# Mutating a minibinder against a DUF2383 domain protein

The target was a DUF2383 domain-containing protein from Gemmatimonadota.

Target sequence: MAPSRSSAAARTDEPSAADQGPLVFSDTLARTAAETCRQHERLSKLMALAVSTNELQAAHAMVDTIDLALAEAVKDFEKKCAKVPVAEAGDVRTTANAMWLAAREYLRRHSIAERASRLITQGDDTLGDLHFEYELEASALLGLKQATNNYQKLRPDTRS

Starting binder sequence: MSRKERKKARLKRLMKKFKEAARVVDDDADDDDDDDDDSDELIKMMYVLANTYFFLLKKLEKLS

Computed backbone of the complex, before any changes:
Amino acid sequence: MAPSRSSAAARTDEPSAADQGPLVFSDTLARTAAETCRQHERLSKLMALAVSTNELQAAHAMVDTIDLALAEAVKDFEKKCAKVPVAEAGDVRTTANAMWLAAREYLRRHSIAERASRLITQGDDTLGDLHFEYELEASALLGLKQATNNYQKLRPDTRS
Amino acid sequence: MSRKERKKARLKRLMKKFKEAARVVDDDADDDDDDDDDSDELIKMMYVLANTYFFLLKKLEKLS
């Protein structure tokens, strides 16, 4: 006759369920933002190399794909994490919010630059204005890279 | 040579200039170990050159 068991699972060193929920979305945002930065850097490197126009266009399509994934990760974080009160936040939550804001700013600048490029595609003499918008977008992307690195220092498993 | 063909030739020359500039910026990357503002400025320069190149490429395609 087998004796009955009375043991129960102990989870005393596990974070609360509310903390685990937001981490899934912030970790996904970090991985996606890091990939966005990496793909932009890859495209720039390929442009410096003697590769075909077809290869450059394929790399650019990959950047477009990753930008869409970033927009989805930003929306998901906003829906699931922006509702949680900041007063309970530690360093992970603070760096995640900074990364989220930086990702939003990059996407905003990207949209502005894309609109500008469509509006001035007809004119040859407007490269200076477009150059300015690309500089602002580049600065926003570097801000995103820095904010993502700060998060990844606290969540190293999000590094690829 | 037509006006359209002159525009294409000018765009191709300009695109070549941007690729050459990108090679120079990429070659300026010394094998140093700092990750400071100098590296960030090179990354921004490459980003701007790449986006300007693709803008010119799209413009050239519309002339085809």
């Amino acid at each position: 006759m087998a004796p009955s068991r009375s043991s129960a699972a102990a989870r005393t060193d596990e974070p609360s369920a509310a903390d685990q929920g937001p981490l899934v979305f912030s970790d996904t945002l970090a991985r996606t933002a890091a990939e966005t930065c990496r793909q932009h850097e890859r495209l720039s490197k390929l442009m410096a190399l003697a590769v075909s126009t077809n290869e450059l266009q394929a790399a650019h399509a990959m950047v477009d794909t990753i930008d869409l994934a970033l927009a989805e990760a930003v929306k998901d974080f906003e829906k699931k994490c922006a509702k949680v009160p900041v007063a309970e936040a530690g360093d992970v939550r603070t760096t995640a919010n900074a990364m989220w804001l930086a990702a939003r700013e990059y996407l905003r600048r990207h949209s502005i630059a894309e609109r500008a490029s469509r509006l001035i595609t007809q004119g040859d003499d407007t490269l200076g204005d477009l150059h300015f918008e690309y500089e602002l977008e580049a600065s926003a992307l570097l801000g995103l890279k820095q904010a993502t690195n700060n998060y990844q220092k606290l969540r190293p498993d999000t590094r690829s | 040579m037509s006006r359209k063909e002159r525009k294409k030739a000018r765009l191709k020359r300009l695109m070549k200039k941007f690729k050459e500039a990108a090679r120079v910026v990429d070659d300026d990357a010394d094998d140093d170990d700092d990750d400071d503002d100098d590296s960030d400025e090179l990354i921004k320069m490459m980003y701007v050159l790449a986006n300007t190149y693709f803008f010119l490429l799209k413009k050239l395609e519309k002339l085809s």

All structures and binding outcomes here were computed rather than measured, so experiments might tell a different story.

Mutant 1. Arginine in place of Leu56, in the binder's second helix, made a far poorer predicted binder than the starting baseline. Leucine had rested against target Leu127, and the mutant had no reliably modelled complex. A charged side chain probably suited that hydrophobic contact badly.

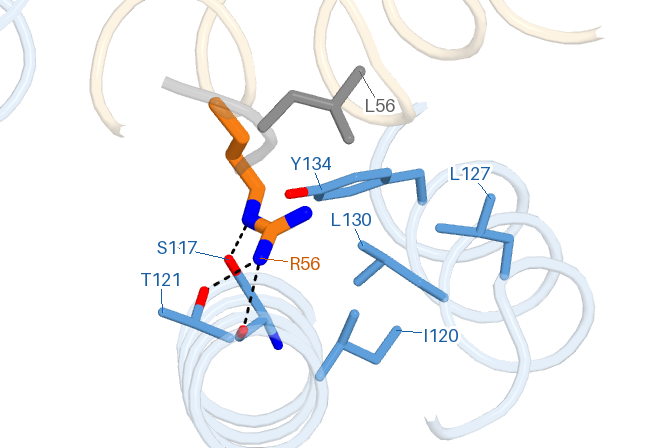
Arginine in place of binder Leu56 near target Leu127 and Leu130, with the old side chain gray, the new one orange and target residues blue. Dashes in these pictures mark polar contacts in a single prediction; some don't hold up in repeat predictions, and the text doesn't count them.

Mutant 2. Methionine in place of Asp40, histidine in place of Tyr53 and valine in place of Phe54 were together predicted to be very damaging. The original residues had touched target Leu142 (from position 40), Met47 and Leu56 (from 53), and Leu43, Leu56, Gln57 and His60 (from 54). No convincing bound arrangement emerged, and no single mutation could be blamed.

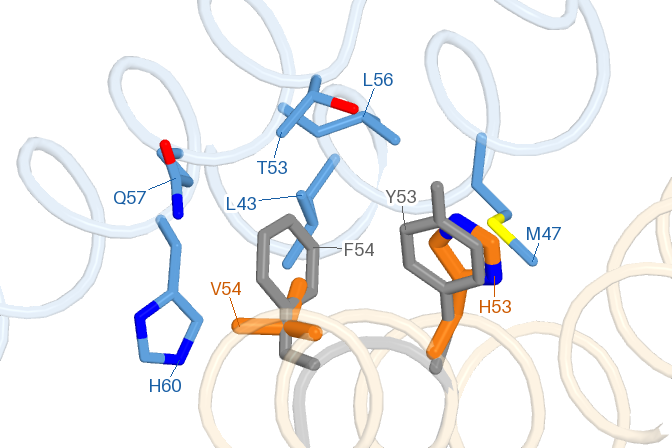
Histidine and valine in place of binder Tyr53 and Phe54, near target Leu43, Met47 and His60.

Mutant 3. Histidine in place of Leu57, late in the second helix, gave a much poorer predicted binder. Leucine had leaned on target Thr53, whereas the mutant's placement was uncertain. A polar ring may have been a poor substitute for that aliphatic contact.

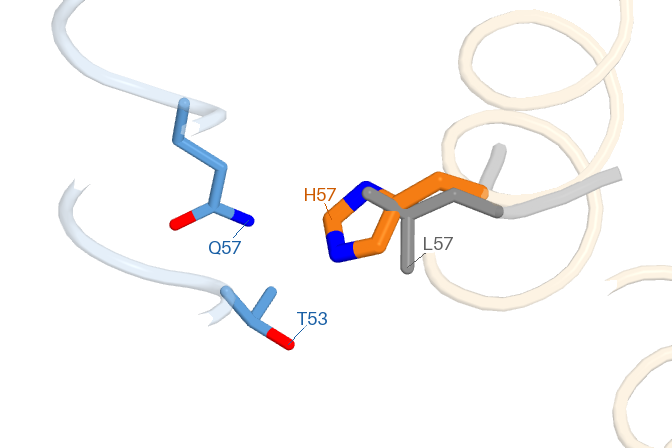
Histidine in place of binder Leu57, beside target Thr53 and Gln57.

Mutant 4. Methionine in place of Phe54 produced a better predicted binder, which became the baseline. Both side chains met target Leu43, Leu56, Gln57 and His60, so flexible methionine perhaps fitted the same patch more comfortably. Elsewhere, binder Asp30 gained a salt bridge to target Lys45, while binder Tyr47 lost its hydrogen bond to target Glu137.

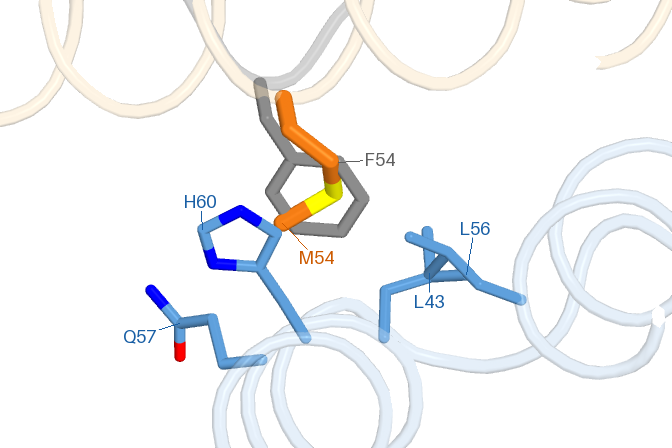
Methionine in place of binder Phe54, among target Leu43, Leu56, Gln57 and His60.

Mutant 5. Phenylalanine in place of Arg23, in the first helix, was predicted to be highly damaging. Either residue only grazed target Ala48. Binder Asp26 and Asp30 lost their salt bridges to target Lys45, but the contacts did not clearly explain so large a drop.

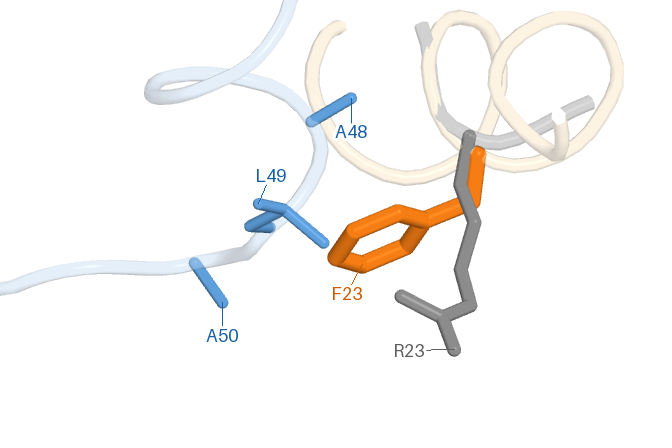
Phenylalanine in place of binder Arg23, near target Ala48 and Leu49.

Mutant 6. Isoleucine in place of Val48, midway along the second helix, was predicted to be tolerated, leaving the baseline unchanged. Valine had touched target His131, Tyr134 and Glu135. The slightly larger isoleucine traded target His131 for Ala138 and kept the rest.

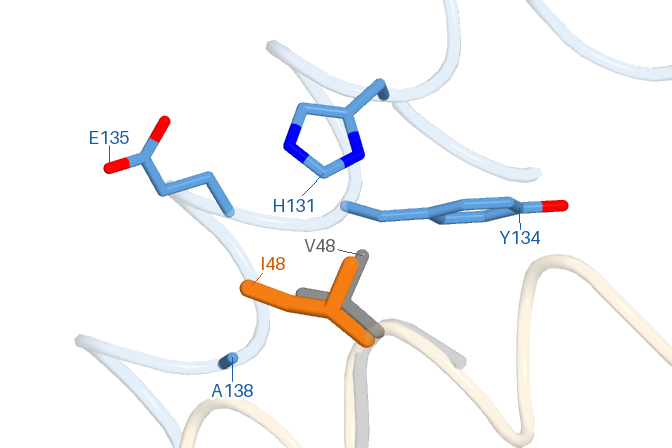
Isoleucine in place of binder Val48, by target His131, Tyr134, Glu135 and Ala138.

Mutant 7. Histidine in place of Arg10, leucine in place of Phe55 and arginine in place of Lys59 gave a comparable predicted binder, which was not kept. Phenylalanine had reached target Ser117, Thr121, Leu127 and Leu130, while leucine met Ser117 and Ile120. Before and after, position 10 made no lasting contact and position 59 only skimmed the target.

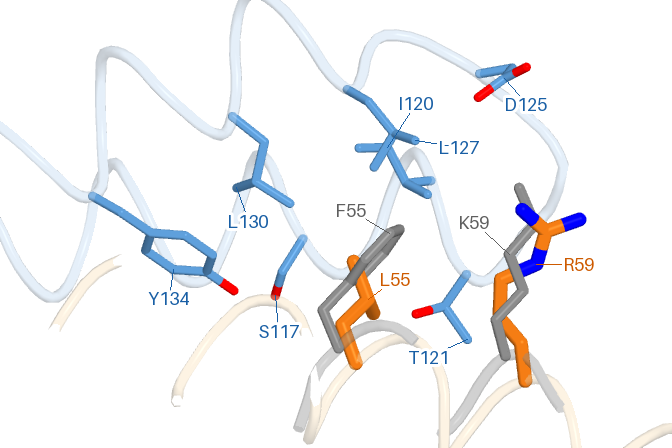
Leucine and arginine in place of binder Phe55 and Lys59, near target Ser117, Ile120 and Leu127.

Mutant 8. With phenylalanine in place of Lys19, in the first helix, the design was a poorer predicted binder. Lysine had brushed target Met47, Ala50, Val51 and Leu56, and the ring settled against target Ala50. Binder Ala22 lost contact with target Ala48, suggesting that the rigid ring disturbed nearby packing.

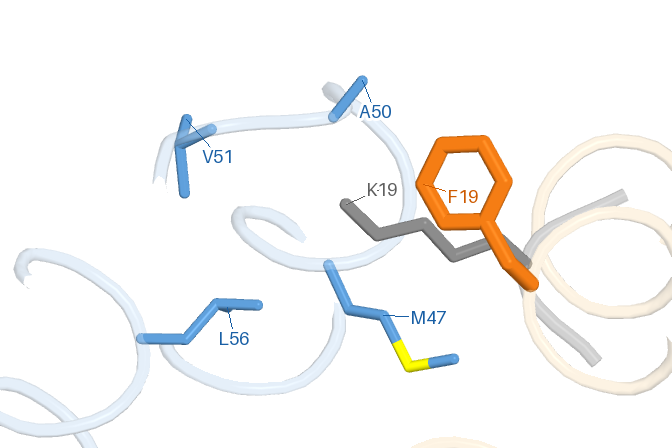
Phenylalanine in place of binder Lys19, near target Met47, Ala50 and Val51.

Mutant 9. Arginine in place of both Tyr47 and Phe55, with valine in place of Leu57, was predicted to be severely damaging. Tyrosine had lain against target His40, Glu41, Ala138 and Leu141, phenylalanine against the patch around target Leu127, and leucine against target Thr53 and Gln57. The mutant could not be placed reliably. Charge at two packing sites was a plausible cause, though the mutations were not separated.

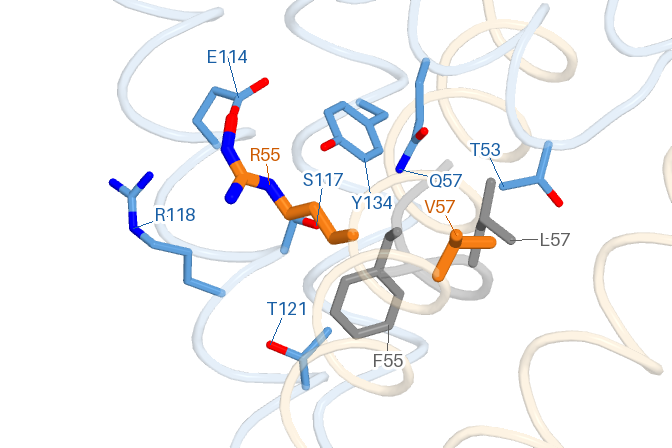
Arginine and valine in place of binder Phe55 and Leu57, near target Ser117, Thr121 and Thr53.

Mutant 10. Lysine in place of Leu49, in the second helix, yielded a far poorer predicted binder. Leucine had made only glancing contact with target Met47, yet the mutant had no dependable binding mode. That contact explained little, although lysine may have been costly to bury in the binder or the interface.

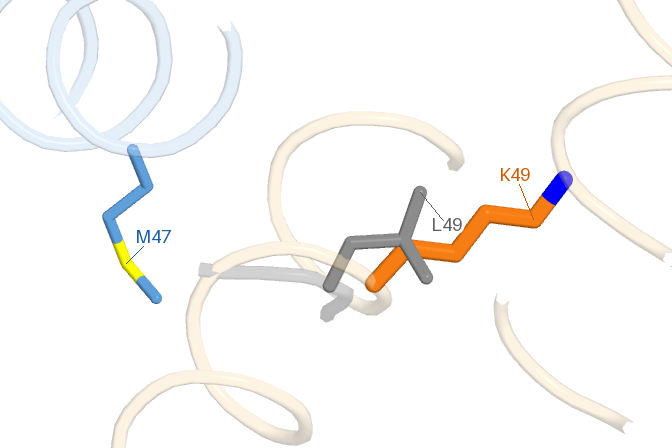
Lysine in place of binder Leu49, near target Met47.

Mutant 11. Glutamate in place of Lys19 was predicted to be neutral, and the baseline stood. Lysine's light contacts around target Met47 gave way to no persistent contact, so a positive charge seemed unnecessary here.

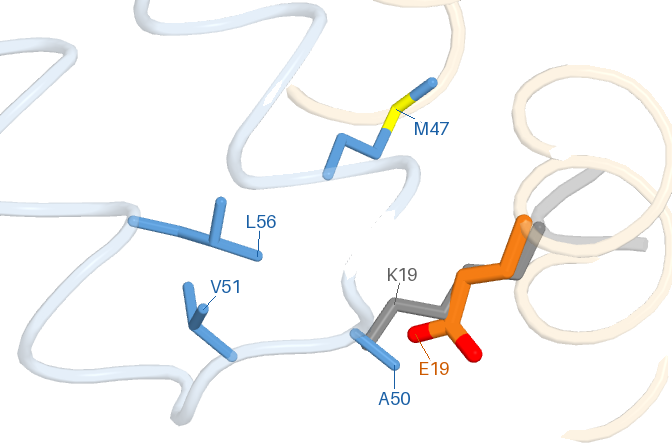
Glutamate in place of binder Lys19, near target Met47, Ala50 and Val51.

Mutant 12. Asparagine in place of Asp26, histidine in place of Tyr47 and phenylalanine in place of Leu49 were predicted to be tolerated together, but were not carried forward. Position 26 lost its salt bridge to target Lys45, position 47 switched its hydrogen bond from target Glu41 to Glu137, and position 49 still scarcely reached target Met47. New packing, including binder Phe18 against target His131, may have offset the losses.

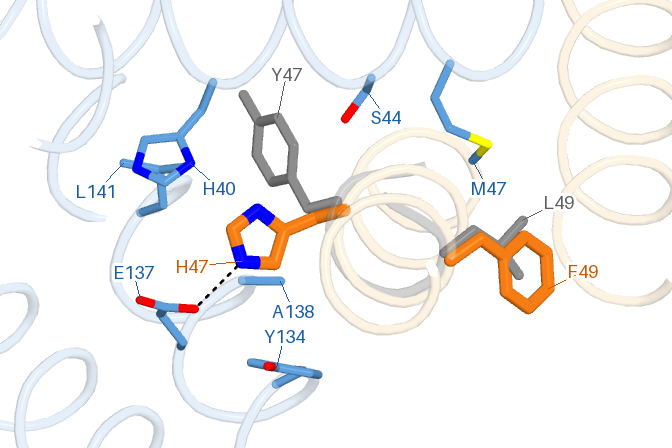
Histidine and phenylalanine in place of binder Tyr47 and Leu49, near target His40, Met47 and Glu137.

Mutant 13. Alanine in place of Val48 was predicted to be advantageous and joined Met54 in the baseline. Alanine stayed against target Tyr134 and Glu135 but gave up His131, which binder Leu49 now touched. Binder Leu14 also reached target Leu127. Since isoleucine had brought no gain, a smaller side chain may have let the helices settle together more closely.

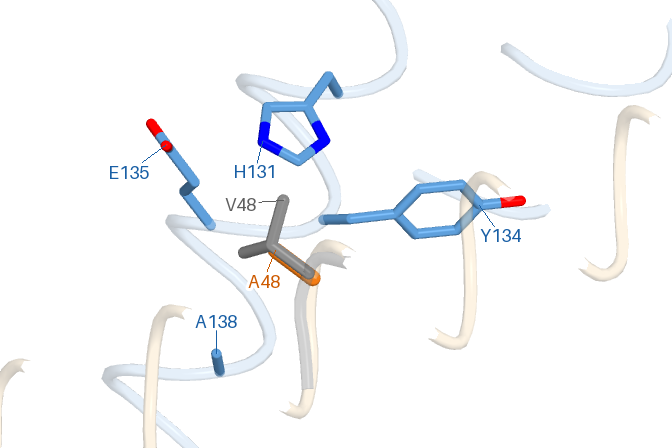
Alanine in place of binder Val48, by target His131, Tyr134 and Glu135.

Mutant 14. Leucine in place of Phe55, this time alone, made a much poorer predicted binder. It kept target Ser117 and Leu130 but lost Ile120 and Leu127, apparently covering too little of this hydrophobic patch. Its tolerance in mutant 7 suggested that the cost depended on the accompanying mutations or the earlier baseline.

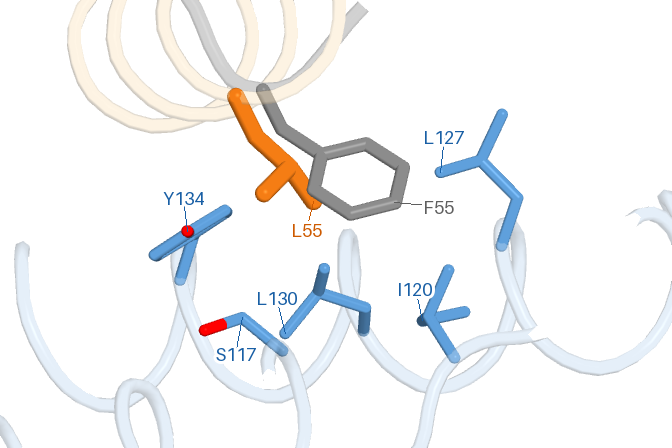
Leucine in place of binder Phe55, among target Ser117, Ile120, Leu127 and Leu130.

Mutant 15. Phenylalanine in place of Leu56 was predicted to be strongly damaging. Both residues touched target Leu127, but the binder's neighbouring Phe55 lost its own contact there. The added ring may have crowded it out, so hydrophobicity alone did not seem sufficient.

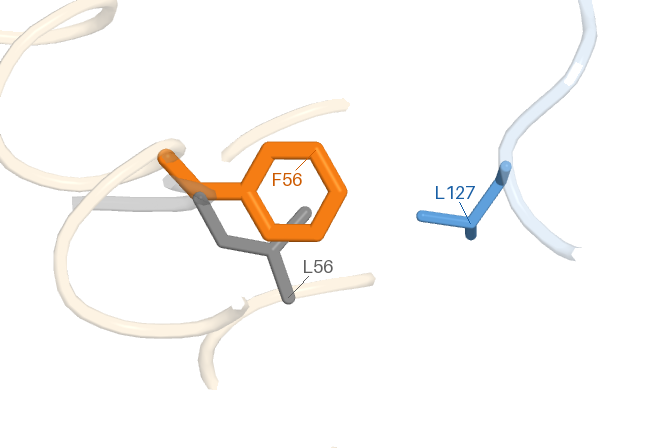
Phenylalanine in place of binder Leu56, beside target Leu127.

Mutant 16. Glutamine in place of Asp26 left an equivalent predicted binder and was not adopted. Contact with target Ala48 remained while the salt bridge to target Lys45 disappeared, implying that this charge pair added little.

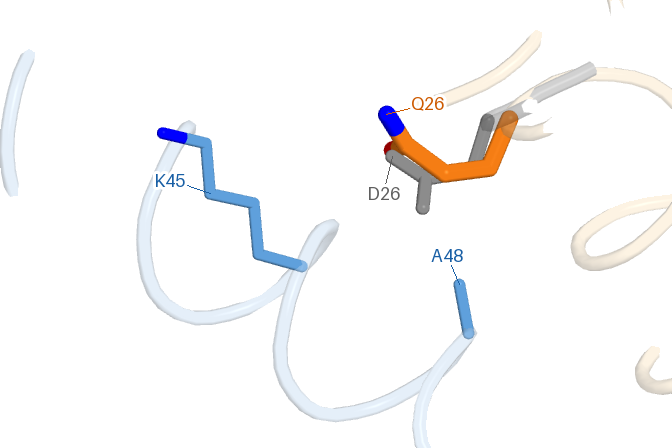
Glutamine in place of binder Asp26, beside target Lys45 and Ala48.

Mutant 17. Leucine in place of Lys19 was predicted to be tolerated, without displacing the baseline. Lysine had touched target Met47 and Ala50 and hydrogen-bonded to the Met47 backbone. Leucine kept only the packing against target Met47, so the bond appeared dispensable.

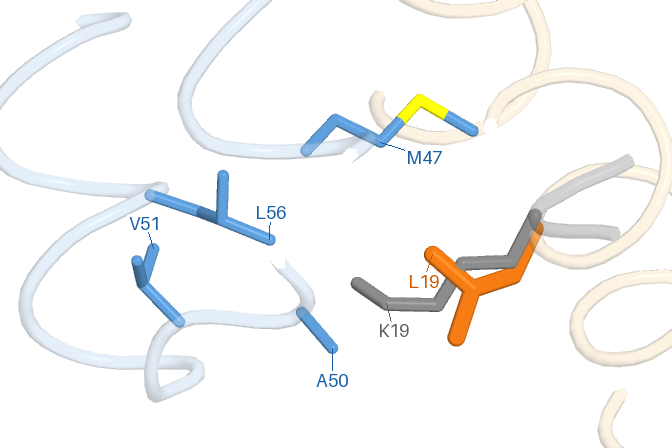
Leucine in place of binder Lys19, near target Met47 and Ala50.

Mutant 18. Tyrosine in place of Asp26, valine in place of Lys44 and alanine in place of Asn51 gave a better predicted binder and a new baseline. Tyrosine exchanged the salt bridge for packing against target Lys45, Ala48 and Leu49. Valine kept target Ala138 but dropped Ser139 and Leu142, and alanine, like asparagine, met target Tyr134. Less polar side chains may have been easier to bury, though no one mutation could be credited.

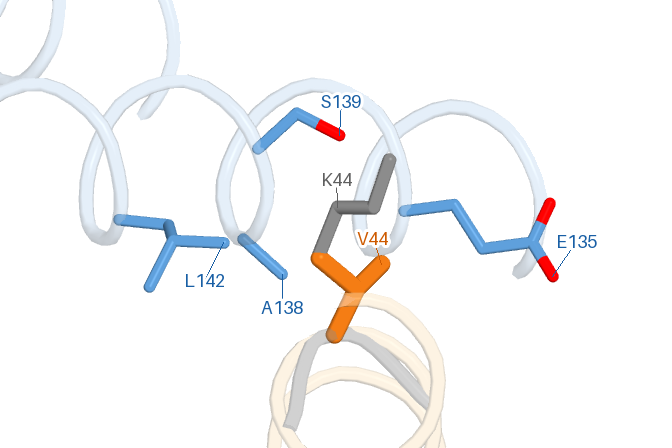
Valine in place of binder Lys44, near target Ala138, Ser139 and Leu142.

Mutant 19. Glutamine in place of Glu61, near the binder's C-terminus, was predicted to be neutral and was not retained. Both side chains hydrogen-bonded to target Gln57, an interaction that apparently needed no charge.

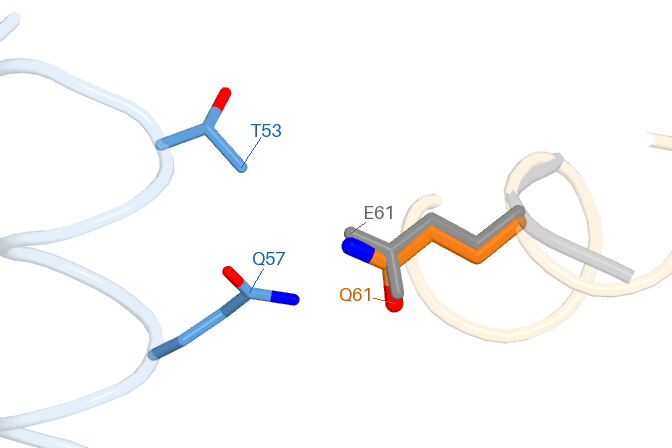
Glutamine in place of binder Glu61, near target Thr53 and Gln57.

The best design overall was mutant 18, a far better predicted binder than the start, with a confidently modelled interface. It carried five mutations, giving Tyr26, Val44, Ala48, Ala51 and Met54.

Final binder sequence: MSRKERKKARLKRLMKKFKEAARVVYDDADDDDDDDDDSDELIVMMYALAATYMFLLKKLEKLS

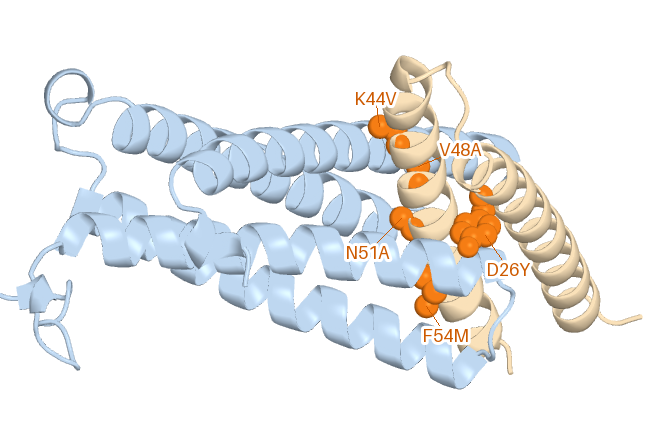
The final complex, with the target pale blue, the binder pale orange and the side chains that differ from the start as orange spheres.

For this target, the predictions favored a largely hydrophobic face on the binder's second helix. That meant flexible methionine at 54 against target Leu43, Leu56 and His60, phenylalanine at 55 across target Ile120, Leu127 and Leu130, and leucines at 56 and 57 against target Leu127 and Thr53, respectively. Binder Tyr47 and Tyr53 added aromatic packing, though neither was mutated alone.

Small side chains were favored opposite target Tyr134 to Ala138. Alanine at binder position 48 helped by itself, while Val44 and Ala51 were supported only as a set with Tyr26 on the first helix. The binder's charges at 19, 26 and 61 looked optional.

The predictions argued against positive charge at binder positions 49 and 56, histidine at 57, and phenylalanine at 19, 23 or 56. Shrinking Phe55 to leucine was also risky, being tolerated in one combination but very damaging alone.